# Mutations in a minibinder against Immunity protein 41

The starting design was a helical minibinder of 78 residues that sat with its first two helices against Immunity protein 41 from Pseudomonadota. All structures and changes in binding described here were computed, and none was measured in the lab.

Target sequence: MDAYTVIARNHPWSGEFDETSFRACLYEDATWSQDEYWKVEWALFQLVGAVGSDPELRRRAFRLFSATFSLFAAHLDPNDVYTIQNMEPEKLYEAKERFQLVFEGFFAGEMPDLSAGFDERNPLLSSGS

Starting binder: SLTPREQDQKAMIAEFRQKILDLIEEYGASDYEIRVAYAQKRKFKQAVRAGELSNGQLRKLANENFNAALDYVREQHQ

A model of the two together, with the target as the first chain:
Amino acid sequence: MDAYTVIARNHPWSGEFDETSFRACLYEDATWSQDEYWKVEWALFQLVGAVGSDPELRRRAFRLFSATFSLFAAHLDPNDVYTIQNMEPEKLYEAKERFQLVFEGFFAGEMPDLSAGFDERNPLLSSGS
Amino acid sequence: SLTPREQDQKAMIAEFRQKILDLIEEYGASDYEIRVAYAQKRKFKQAVRAGELSNGQLRKLANENFNAALDYVREQHQ
């Protein structure tokens, strides 16, 4: 699966939207899919060189960032109707920090060194030579 | 491969998604309203996965769940 397809399958208005994508699992099943997150993170690493010159990529990535960040906020708000069903507090904190650094790096055009702050390795990045 | 019954269920799930997208665009739904709408879709998907209802019953349930979301959103935009 190429990196542009990963972004498209996470965009609900795309004809390529996938009901098993990271976005779908998070919104529709209230479930953090780690495997689908790894695909999203991998795709951002592949596409960061295009962020300055591809407005549709920027728009779709921003929609995914904004939508996901709002669900973190909803989870942390005890008065909201939404909770991520499969995350312990410390795992949620780590996922949120990583998610934010990855997307901020993508929009800035320079991906972060994740090995400095996180023990978990993205298997799709470590196997890509 | 999917049976005709399972193909129909997949189509119901995709149709529900499109109705939510149309609702969001028509009303300019807030983030909270969007979460309420997806909670209704989640109830429907759980009923599909449970495997206890006929496709006719699932079609009725999908309509009921979506109308609950629609009614909520409309009430917020009066």

On binder helix 1, Arg17 reached the target's Pro12, Phe17 and Glu19, Leu21 rested on target Pro12 and Trp13, and Glu25 hydrogen-bonded to that tryptophan. On helix 2, Tyr32 and Arg35 met the target around Asp80, while Ile34, Tyr38, Lys41, Arg42, Lys45 and Arg49 lined the acidic target stretch from Tyr27 to Ala30. Each mutant was built on and compared with the reference, the best design so far.

1. The Arg42Lys change seemed to hurt predicted binding. On helix 2, the arginine had hydrogen-bonded to the backbone of target Tyr27 and lain against Glu28, Asp29 and Ala30. Lysine kept only the Asp29 contact, suggesting that positive charge could not replace arginine's broad, hydrogen-bonding guanidinium group.

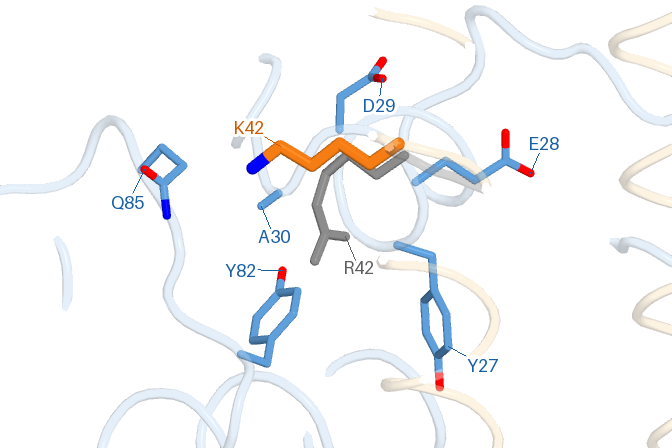
Arg42Lys, with the old side chain gray, the new one orange and target residues, including Tyr27 to Ala30, blue. These views use one predicted model apiece and draw its polar contacts as dashes; the text goes by what most predictions agree on, which may be fewer bonds.

2. The Arg35Tyr mutant's predicted affinity was far lower than the reference's. This helix 2 arginine had formed a salt bridge with target Asp80 and leaned on Leu71, Ala74 and Tyr82. The mutant could not be placed reliably, perhaps because a rigid, neutral ring cannot supply that charge pairing.

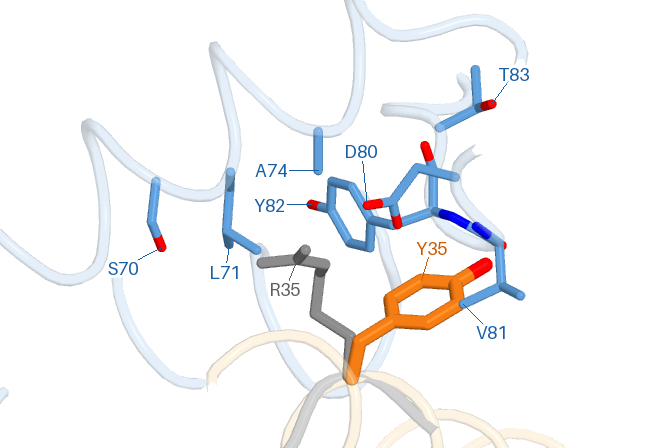
Arg35Tyr laid onto the reference's pose, near target Leu71, Ala74, Asp80 and Tyr82.

3. The effect of Ile34Trp on modelled binding was strongly detrimental. Isoleucine on helix 2 had sat against target Tyr27, whereas tryptophan left the binding arrangement uncertain. The indole may have been too bulky for this spot.

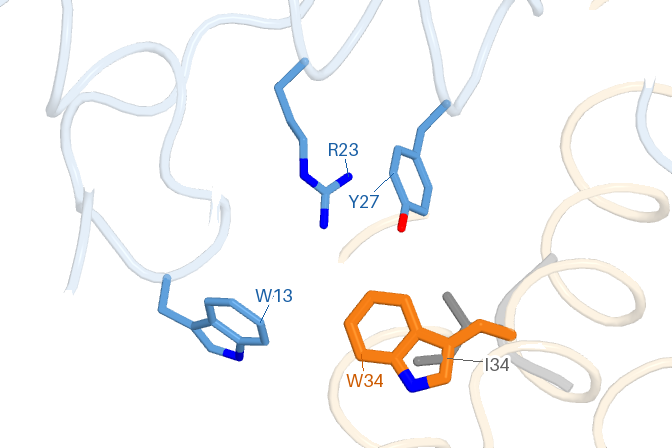
Ile34Trp with target Trp13, Arg23 and Tyr27.

4. In predicted binding, Ile13Thr made the binder superior to the reference, and the mutation was carried forward. Both side chains only grazed target Glu19 from helix 1, so the contacts did not explain the gain. A small polar residue may be more comfortable beside a carboxylate.

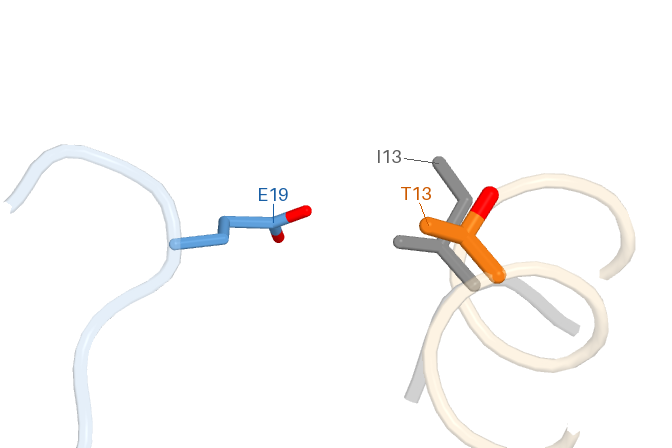
Ile13Thr beside target Glu19.

5. Together, Arg17Val and Lys45Tyr were predicted to leave the binder holding far less tightly. Binder Arg17 had paired with target Glu19 and touched Phe17, while binder Lys45 had paired with target Glu28 and Asp29. No dependable complex emerged. Removing positive charges from opposite an acidic surface was a plausible cause, but the mutations' effects could not be separated.

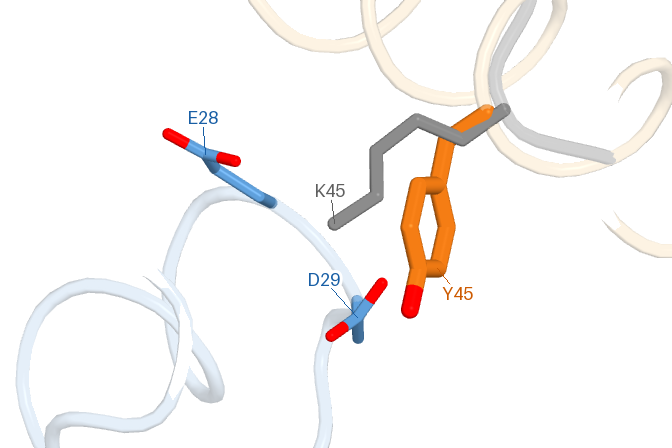
Lys45Tyr laid onto the reference's pose, near target Glu28 and Asp29.

6. The Arg17Phe change seemed to hurt predicted binding badly, and the binder's position became uncertain. Phenylalanine could in principle lie against target Phe17 as arginine had, but could not replace the salt bridge to target Glu19.

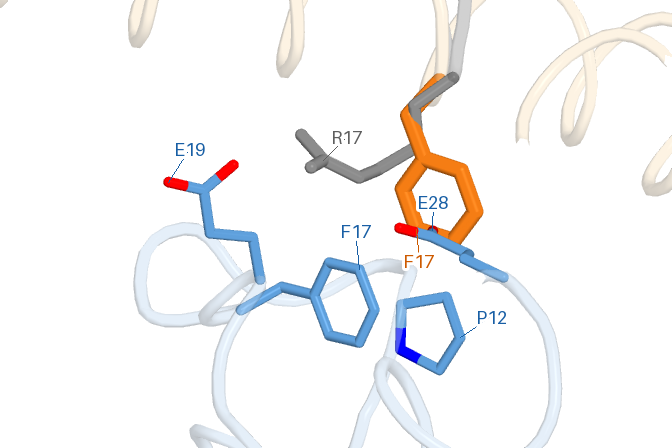
Arg17Phe with target Pro12, Phe17, Glu19 and Glu28.

7. The Leu21Ile mutant's computed affinity was lower than the reference's. Leucine had nestled against Pro12 and Trp13 in a target loop, and isoleucine only brushed them. Since the two are similar in size and hydrophobicity, branching nearer the backbone probably spoiled the fit.

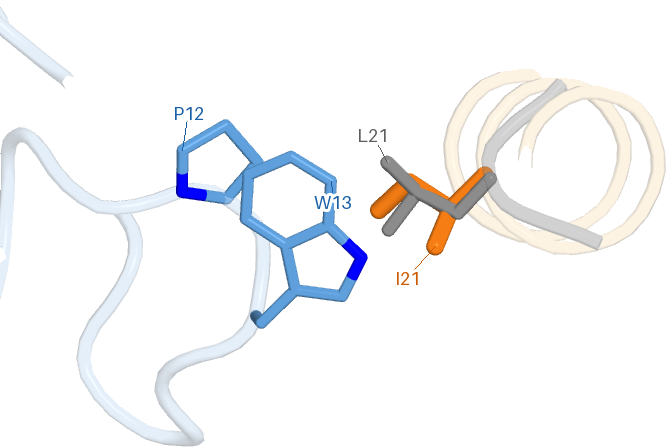
Leu21Ile with target Pro12 and Trp13.

8. The predicted effect of Leu21Asn on binding was severely detrimental. The polar amide made no lasting contact, apparently a poor match for the rings of target Pro12 and Trp13. Helix 2 contacts changed too: Ile34 settled against target Tyr27, but Arg42 lost its bond to that residue's backbone, and Arg35 and Lys41 lost some packing.

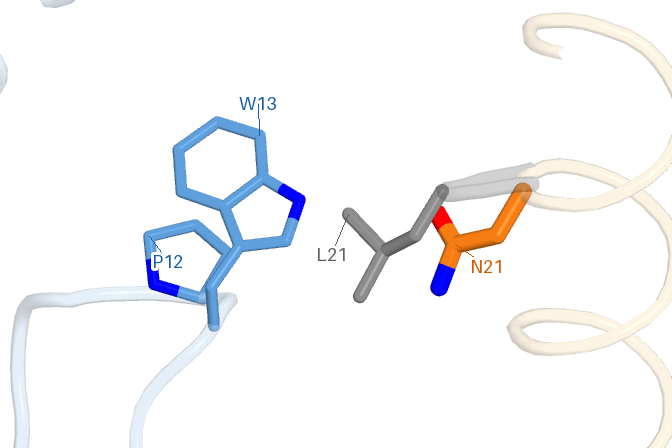
Leu21Asn with target Pro12 and Trp13.

9. In modelled binding, Ile34Lys made the binder far inferior to the reference. Isoleucine only skimmed target Tyr27 in this reference, and lysine found no stable partner. That small change hardly explained the loss, although with Ile34Trp it suggested a preference for a medium-sized nonpolar residue.

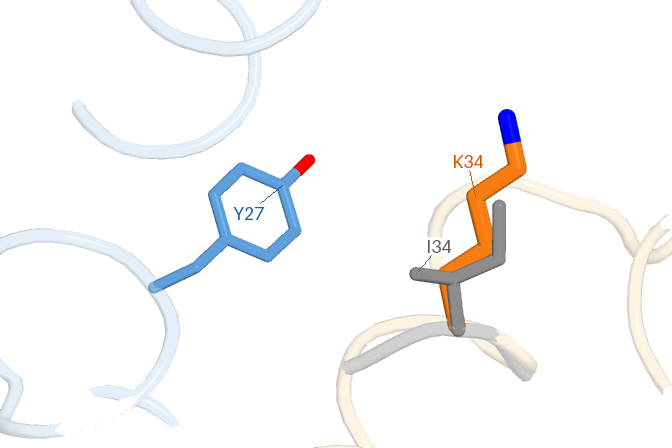
Ile34Lys beside target Tyr27.

10. Leu21Val was expected to leave the binder attached much less tightly. Valine still met target Trp13 but no longer Pro12, presumably for lack of reach. New hydrogen bonds from binder Asp31 and Arg35 to target Ser70 did not compensate.

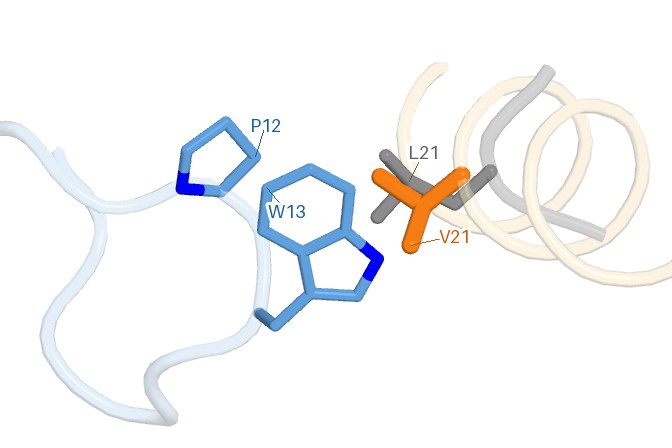
Leu21Val with target Pro12 and Trp13.

11. The Leu21Glu change appeared to do great harm to computed binding. Glutamate lost target Pro12 and scarcely reached Trp13, and binder Arg42 lost its bond to the target Tyr27 backbone. A carboxylate was probably costly to strip of water against this nonpolar patch.

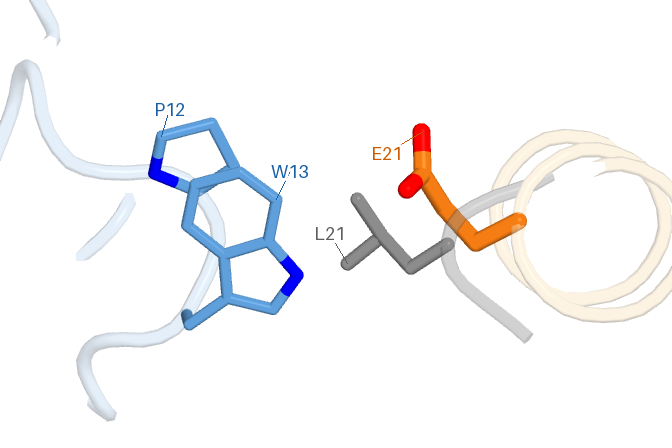
Leu21Glu with target Pro12 and Trp13.

12. Compared with the reference, the Arg42Ile mutant had lower predicted affinity. Isoleucine touched only target Glu28, giving up Asp29, Ala30 and the Tyr27 hydrogen bond. Lysine had also lost that bond, which again pointed to arginine's reach and hydrogen-bonding tip.

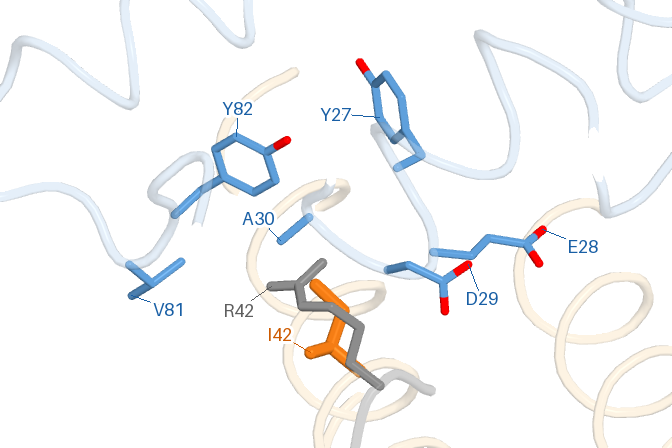
Arg42Ile with target Tyr27 to Ala30, Val81 and Tyr82.

13. The effect of Arg17Trp on predicted binding was very unfavorable. Where arginine had engaged target Phe17 and Glu19, tryptophan yielded no trustworthy placement. A larger aromatic surface was apparently no substitute for a flexible, charged side chain.

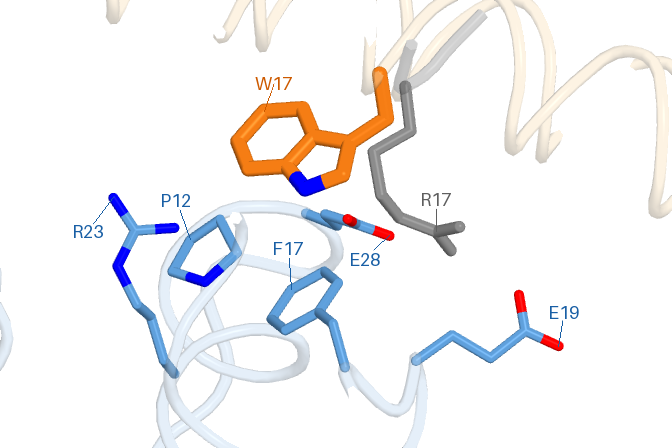
Arg17Trp with target Pro12, Phe17, Glu19, Arg23 and Glu28.

14. In computed binding, Ser1Met with Asn67Asp left the binder on par with the reference, and neither was kept. These positions, at the binder's N-terminus and on helix 3, had no persistent contact with the target before or after.

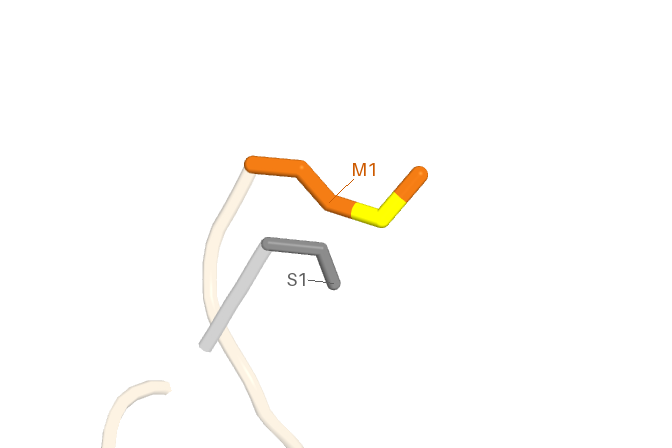
Ser1Met, with no target residue near enough to draw.

15. Lys45Asn was predicted to make the binder hold more tightly, and this mutant became the reference. On helix 2, lysine's salt bridges to target Glu28 and Asp29 gave way to a hydrogen bond with the Glu28 backbone. Binder Glu25 also gained packing against target Trp13, as did binder Arg42 against target Tyr82. A short amide may have seated the helix better than a long, mobile lysine.

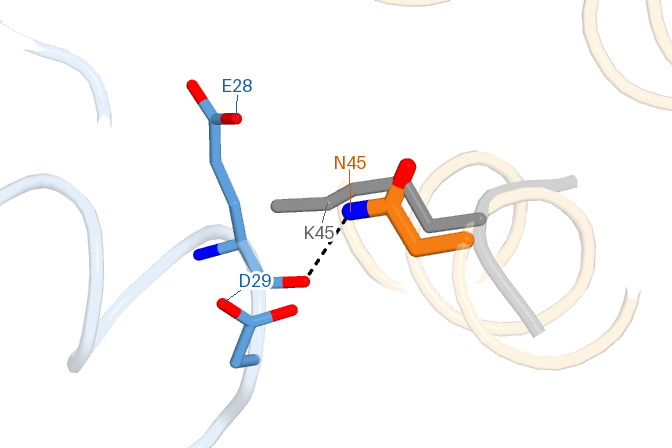
Lys45Asn with target Glu28 and Asp29.

16. The Arg17Tyr change seemed to hurt modelled binding severely. In the new reference, arginine lay against target Phe17 and paired with both Glu19 and Glu28. Tyrosine, like the other aromatic replacements, gave no well-defined complex, consistent with a need for positive charge here.

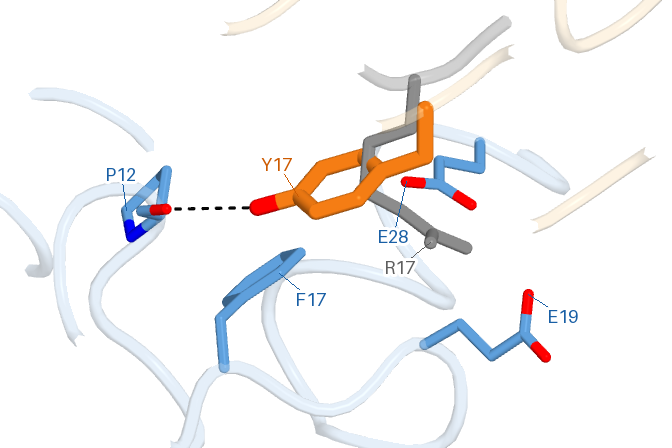
Arg17Tyr with target Pro12, Phe17, Glu19 and Glu28.

17. With Ala29Leu and Lys41Leu together, predicted affinity was higher than the reference's, and both were carried forward. Position 29, in a binder loop, had no regular target contact in either form. On helix 2, Leu41 kept lysine's packing against target Glu28 without the salt bridge, and binder Lys10 gained packing against target Glu19. That bridge thus looked dispensable, though neither mutation could be credited alone.

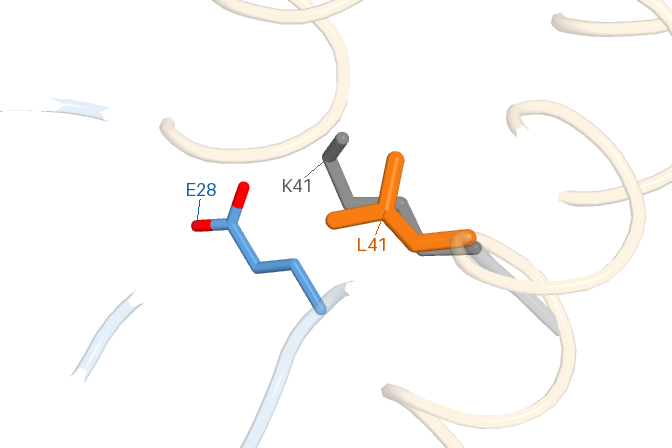
Lys41Leu beside target Glu28.

18. The effect of Glu25Arg on predicted binding was about neutral, and the reference stayed. On helix 1, arginine lay against target Trp13, which glutamate only brushed in this reference. The position seemed to tolerate either charge, and the added contact brought no clear benefit.

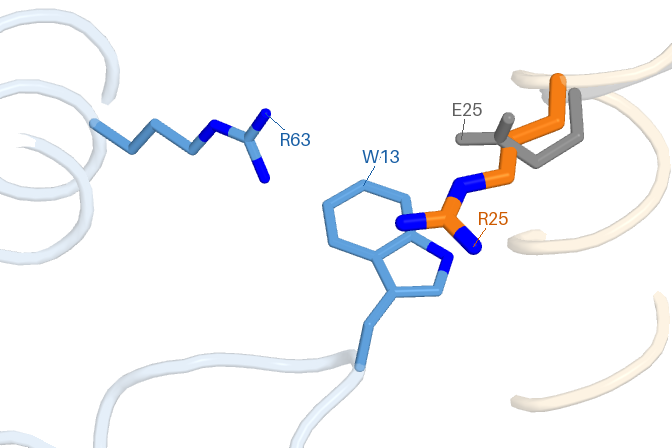
Glu25Arg with target Trp13 and Arg63.

19. Leu21Glu, repeated on the current reference, made the binder far inferior in predicted binding. Glutamate rested on target Trp13 but again missed Pro12. Binder Arg42 and Asn45 lost their hydrogen bonds to the target backbone, and Arg42 its contact with target Tyr82, suggesting that a mismatch on helix 1 could unsettle helix 2.

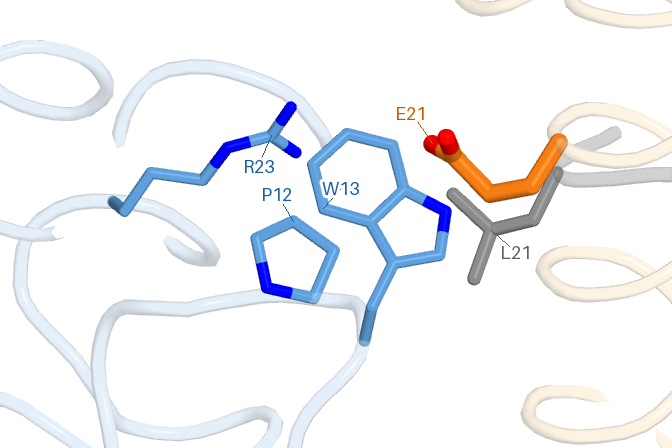
Leu21Glu with target Pro12, Trp13 and Arg23.

The best design carried Ile13Thr, Ala29Leu, Lys41Leu and Lys45Asn. Its predicted binding was far better than the starting design's, and its interface was modelled with confidence.

Final binder: SLTPREQDQKAMTAEFRQKILDLIEEYGLSDYEIRVAYAQLRKFNQAVRAGELSNGQLRKLANENFNAALDYVREQHQ

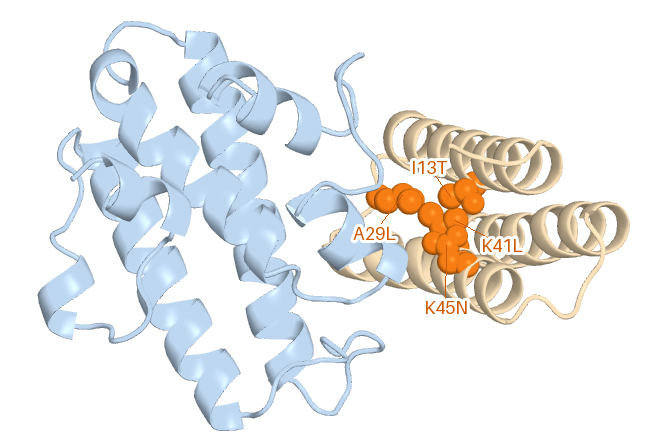
The final complex, with the target pale blue, the binder pale orange and side chains that differ from the start as orange spheres.

Overall, the predictions favored three binder arginines: Arg17 against target Phe17, Glu19 and Glu28, Arg35 paired with target Asp80, and Arg42 bonded to the target Tyr27 backbone. They also favored leucine at binder position 21, the only residue tried that fitted against both target Pro12 and Trp13, and isoleucine at binder position 34. Binder Lys10, Tyr32, Val36, Tyr38 and Arg49 completed the interface but were never varied.

Positive charge was not needed everywhere along the acidic surface. The predictions preferred a binder with a short amide at 45, threonine at 13, and leucines at 29 and 41 as a pair. They argued against aromatic residues at binder positions 17, 34 and 35, lysine at 34, shorter side chains at 42, and polar, acidic or beta-branched ones at 21.